# Antibody Fv designs against a DUF538 domain-containing protein

Target, a DUF538 domain-containing protein from Embryophyta: MAEKQGAIVKKGHEEGLKMATSLLEEFGLPLGLLPLANVIEVGFVRATGYMWIMQEKKVEHDFKMISKLVGYSCDINGYIEKKRIKKLSGVKAKEFMMWPPVSEIKVDEAAPGKIHFKSLAGITKTFPVEAFALGQ

Starting heavy chain (HC) and light chain (LC), each numbered sequentially: VH: QVKLQQSGAEFVKAGASVKLSCKTSGYNFLRHDIHWVKQSPGQGLEWIGEIIPGVGEANYNQKFKGKATLTVDKSSSTAYMHLNSLTSEDSAVYYCTSYYEDDFSWGQGTTVTVSS VL: DIELTQSPLSLPVSLGDQASISCTSSQSLLLDGGDSSLHWYLQKPGQSPKLLIYTVSKRLSGVPDRFSGSGSGTDFTLKISRVEAADLGIYFCSQLTFGPITFGGGTKLEIK

The structures and binding outcomes described here are computed predictions, not measurements.

## Around target Phe96 and Met98

The first mutant carried LC L31F, replacing a CDR-L1 leucine that rested against target Met98. It was predicted to bind far worse than the starting design. The model could not place the antibody reliably, so the new contacts are unknown. A rigid ring may fit poorly where the smaller leucine sat.

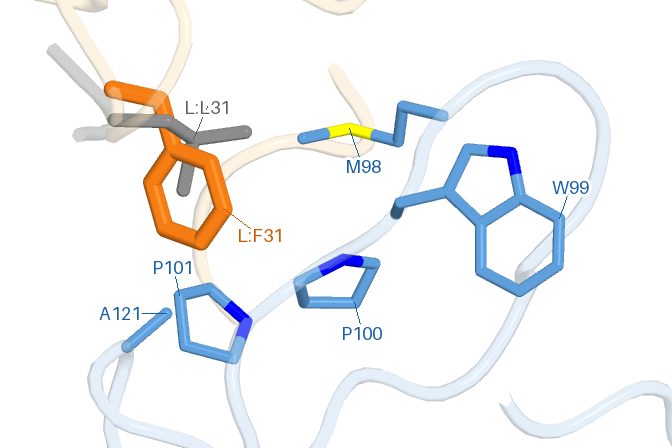
LC L31F near target Met98, Trp99, Pro100 and Pro101, with the old side chain in gray, the new one in orange and target residues in blue. Dashes in these pictures mark polar contacts in a single prediction; the description keeps to bonds found in a majority of the models.

HC F104Q changed a CDR-H3 phenylalanine that lay against target Phe96. This mutant was a much poorer predicted binder than the start, and no dependable complex emerged. Polar glutamine probably could not replace the contact between two aromatic rings.

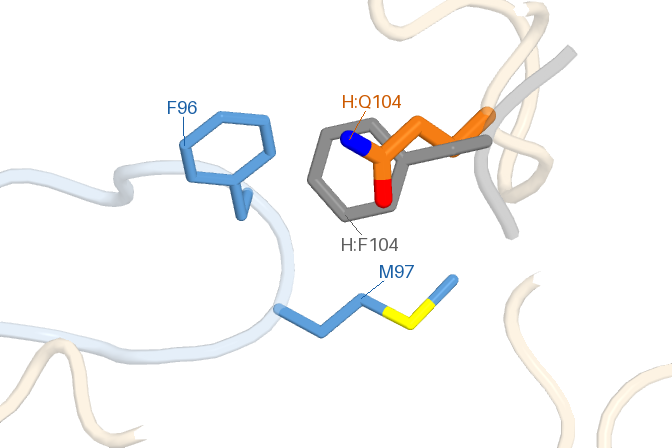
HC F104Q beside target Phe96 and Met97.

## CDR-H2 and the CDR3 loops

HC N59M + LC F98E altered an asparagine that grazed target Lys125 and Thr126 and a phenylalanine that touched target Ala121. Predicted binding was far worse than for the start, and the binding mode was uncertain. Putting a charge in place of a nonpolar contact could be costly, but the two swaps were not tested separately.

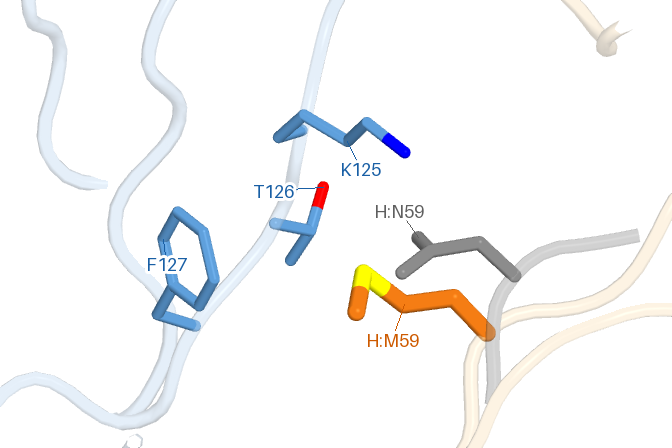
HC N59M near target Lys125, Thr126 and Phe127.

HC F104V offered another substitute for the ring next to target Phe96. The mutant was predicted to bind much worse than the start, again without a trustworthy placement. Since both valine and glutamine fared badly, nonpolar character alone seems insufficient here, and the size or flat face of phenylalanine probably matters.

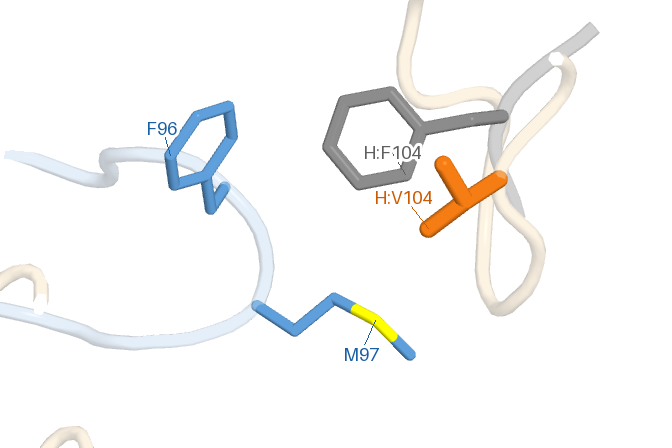
HC F104V beside target Phe96 and Met97.

HC G54N added a side chain to a CDR-H2 glycine that only brushed target Met65. The result was a better predicted binder, which became the running best. Asn54 formed a hydrogen bond to the Met65 backbone, while LC Leu96 lost contact with target Met97. A short amide suits an exposed loop backbone, and the new bond plausibly helped in this design.

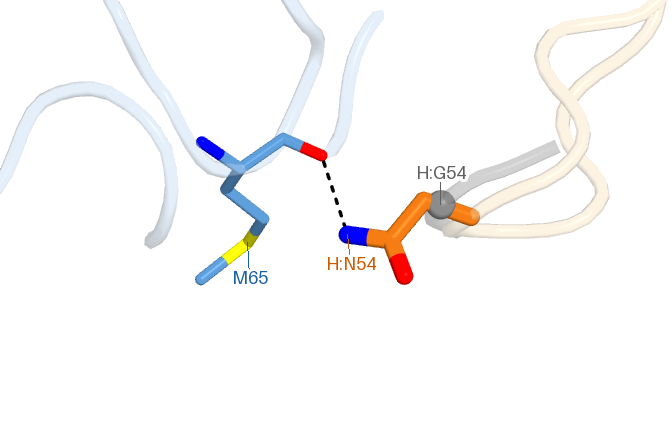
HC G54N next to target Met65.

## The HC contacts with target Met65, Lys68 and Phe96

HC D33G removed the CDR-H1 aspartate that formed a salt bridge with target Lys68. The mutant was predicted to bind worse than the running best. Gly33 made no lasting contact, HC Arg31 no longer rested against target Ser67, and HC Ile52 parted from Lys68. The charge pair probably helps hold this edge of the interface, although glycine may also have loosened the loop.

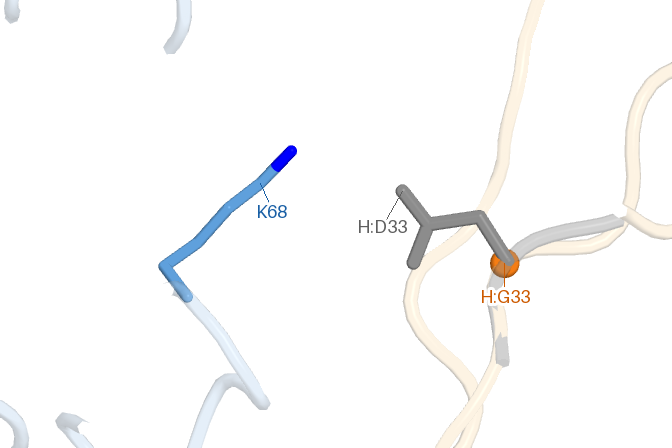
HC D33G beside target Lys68.

HC V55M lengthened a residue nestled among target Met65, Ile66 and Pro128. Compared with the running best, it was a poorer predicted binder. Met55 kept Met65 and Pro128 but traded Ile66 for target Glu130, and HC Ile52 lost its contact with target Lys68. Compact valine may suit this nonpolar patch better than a flexible chain that reaches toward a charged residue.

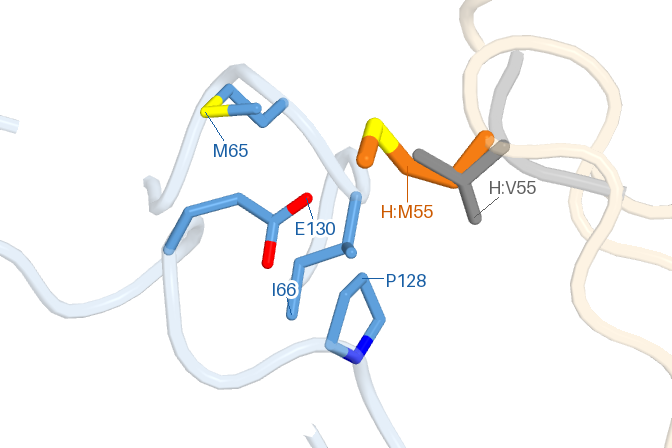
HC V55M among target Met65, Ile66, Pro128 and Glu130.

In HC H35F, the swapped histidine had been touching target Phe96. Predicted binding was worse than for the running best. Phe35 still met Phe96, but LC Leu31 and LC Thr55 lost target Met98, and LC His39 lost target Met97. Position 35 lies near the junction of the two antibody chains, so a larger ring without hydrogen-bonding groups may have shifted how the LC met this target loop.

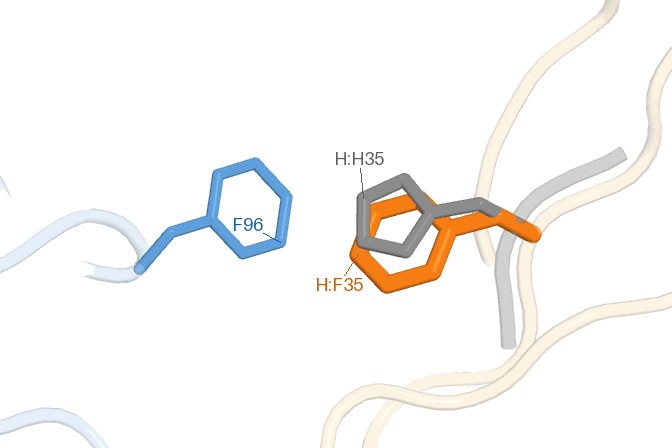
HC H35F beside target Phe96.

## CDR-L1 and neighbouring HC positions

LC D35T replaced an aspartate that made only glancing contact with target Met98. The mutant was predicted to bind about as well as the running best and was not kept. Thr35 had no persistent target contact, which suggests that this position contributes little.

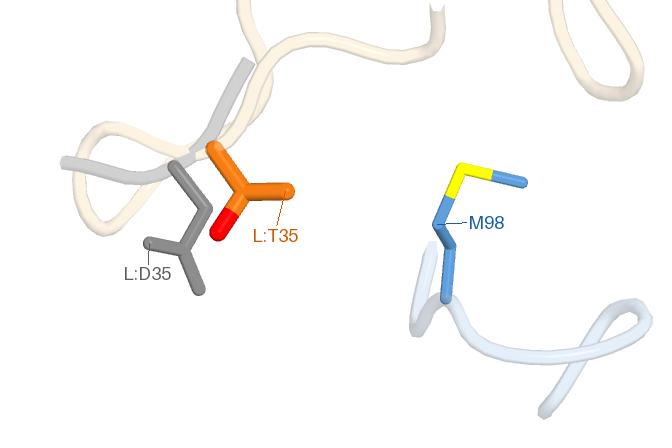
LC D35T near target Met98.

HC N59P + HC Y99F changed two contact residues. In the running best, Asn59 hydrogen-bonded to the backbone of target Thr126, and Tyr99 lay against target Phe96 and Met97. The pair made a far poorer predicted binder. Phe99 kept both contacts, whereas Pro59 made no stable ones. HC Glu57 also lost Thr126, and HC Ile52 lost target Lys68. Proline cannot supply the hydrogen bond and may distort CDR-H2, making it the likelier cause, but a cost from removing the tyrosine hydroxyl cannot be excluded.

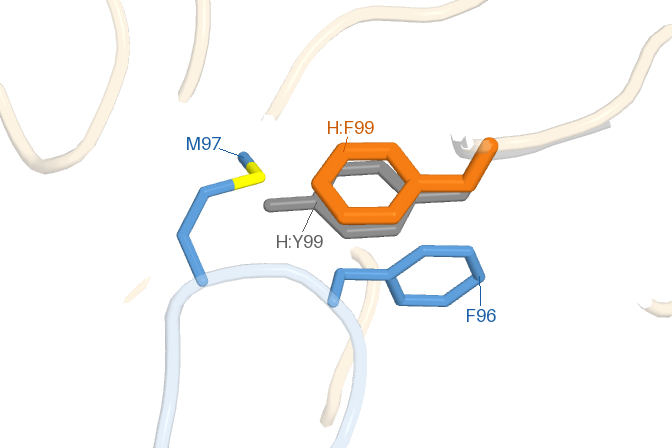
HC Y99F beside target Phe96 and Met97.

LC D32G removed a side chain that just reached target Pro101. Predicted binding was essentially unchanged, and the running best stayed. Gly32 had no steady partner, while neighbouring LC Leu31 picked up a contact with Pro101. The aspartate seems to have added little in this design.

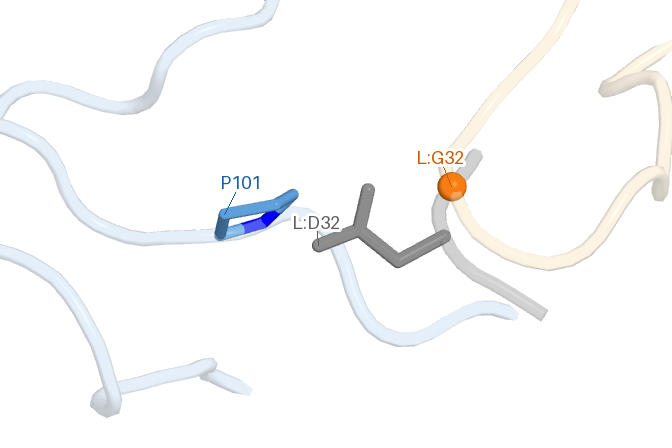
LC D32G near target Pro101.

LC L31F was then tried in the running best, which carried HC G54N and still had Leu31 against target Met98. This mutant was predicted to bind worse. Phe31 touched target Pro101 instead of Met98, and LC His39 lost target Met97. Leucine was thus favored in both backgrounds, perhaps because the ring cannot take its place against the methionine.

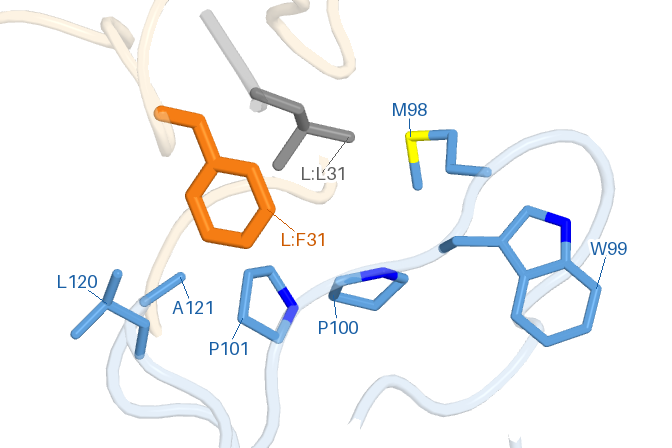
LC L31F near target Met98, Pro100, Pro101 and Leu120.

## The target surface from Lys114 to Pro128

HC E57F + LC T97I changed one residue in each chain. Glu57 had touched target Lys114 and Thr126, forming a salt bridge with the lysine, and Thr97 had touched target Met98 and Pro100. The double mutant was predicted to bind better and became the running best.

Phe57 gave up the salt bridge but lay across target Lys114, Thr126, Phe127 and Pro128. Ile97 kept Pro100 and exchanged Met98 for target Glu95 and Ile123. Meanwhile, HC Ile52 lost target Lys68, and HC Val55 lost target Ile66 and Pro128. Broader nonpolar contact may have outweighed these losses, though neither swap can be credited alone.

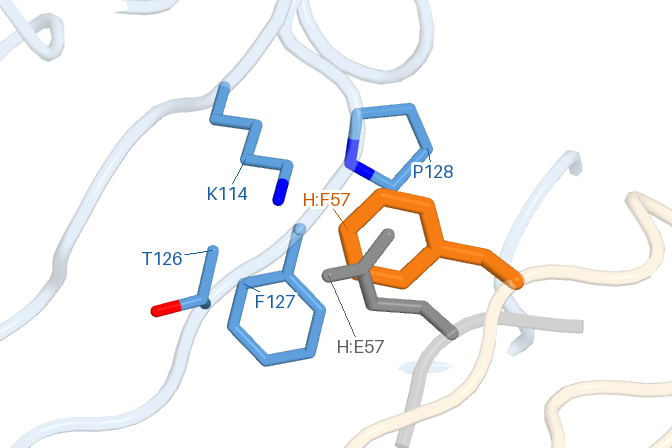
HC E57F among target Lys114, Thr126, Phe127 and Pro128.

LC P100H replaced a CDR-L3 proline that had no consistent contact with the target. The mutant was a better predicted binder and took over as the running best. His100 settled against target Ile123. HC Asp33 gained a salt bridge with target Lys125, HC Asn59 came to rest against target Thr126, and HC Tyr99 reached target Glu95. HC His35 and LC Leu96 lost target Phe96, and Tyr99 lost target Met97. The gain could reflect the new contact, a loop freed from proline's constraint, or this wider rearrangement.

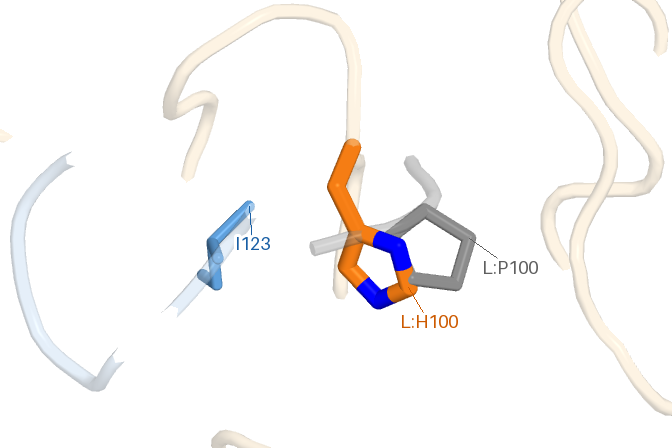
LC P100H next to target Ile123.

## CDR-H2 at target Met65

HC N54G reverted the asparagine that hydrogen-bonded to the backbone of target Met65. Predicted binding was about level with the running best, so Asn54 was retained. Gly54 only skimmed Met65, but HC Leu30 gained a backbone hydrogen bond to target Ser67, and HC Val55 regained target Ile66. These contacts may have compensated, and the earlier benefit of asparagine appears to depend on the rest of the design.

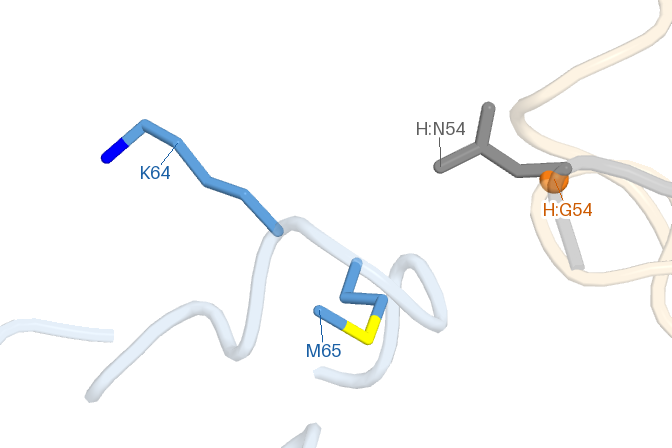
HC N54G near target Lys64 and Met65.

## The resulting interface

The overall best design carried HC G54N + HC E57F + LC T97I + LC P100H. It was predicted to bind far better than the start, with a confidently modelled interface.

Its sequences: VH: QVKLQQSGAEFVKAGASVKLSCKTSGYNFLRHDIHWVKQSPGQGLEWIGEIIPNVGFANYNQKFKGKATLTVDKSSSTAYMHLNSLTSEDSAVYYCTSYYEDDFSWGQGTTVTVSS VL: DIELTQSPLSLPVSLGDQASISCTSSQSLLLDGGDSSLHWYLQKPGQSPKLLIYTVSKRLSGVPDRFSGSGSGTDFTLKISRVEAADLGIYFCSQLIFGHITFGGGTKLEIK

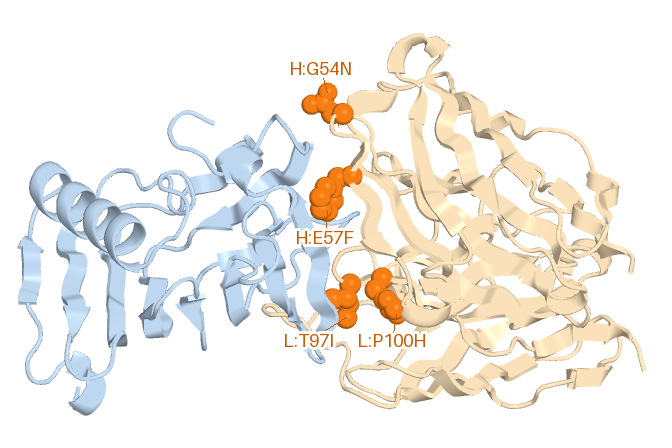
The whole final complex, with the target in pale blue, the binder in pale orange and the side chains that differ from the start as orange spheres.

The predictions favor a binder that covers the target's Phe96–Met98 loop with closely fitting side chains. They support an aromatic ring at HC 104 against Phe96, leucine at LC 31 against Met98, and histidine over phenylalanine at HC 35. HC Tyr99 and LC Phe98 also made extensive contacts in the final model, although neither was tested alone.

On the target strand from Ile123 to Pro128, the predictions favor LC His100 and, as a pair, HC Phe57 and LC Ile97. Compact HC Val55 suits the neighbouring target Met65 and Pro128.

Charge pairs complete the modelled interface. HC Asp33, the best supported, met target Lys68 and Lys125, while the untested HC Glu50 and HC Arg31 met target Lys125 and Asp62, respectively. HC Asn54 and HC Asn59 bonded to the target backbone, though Asn54 was dispensable in the final design. LC 32 and LC 35 tolerated the swaps tried, but LC Asp32 later formed a salt bridge with target Lys92, so its tolerance may not carry over.

The predictions argue against losing the ring at HC 104 or the acid at HC 33, and against adding bulk at LC 31, HC 35 or HC 55. They also disfavor both double mutants that replaced HC Asn59.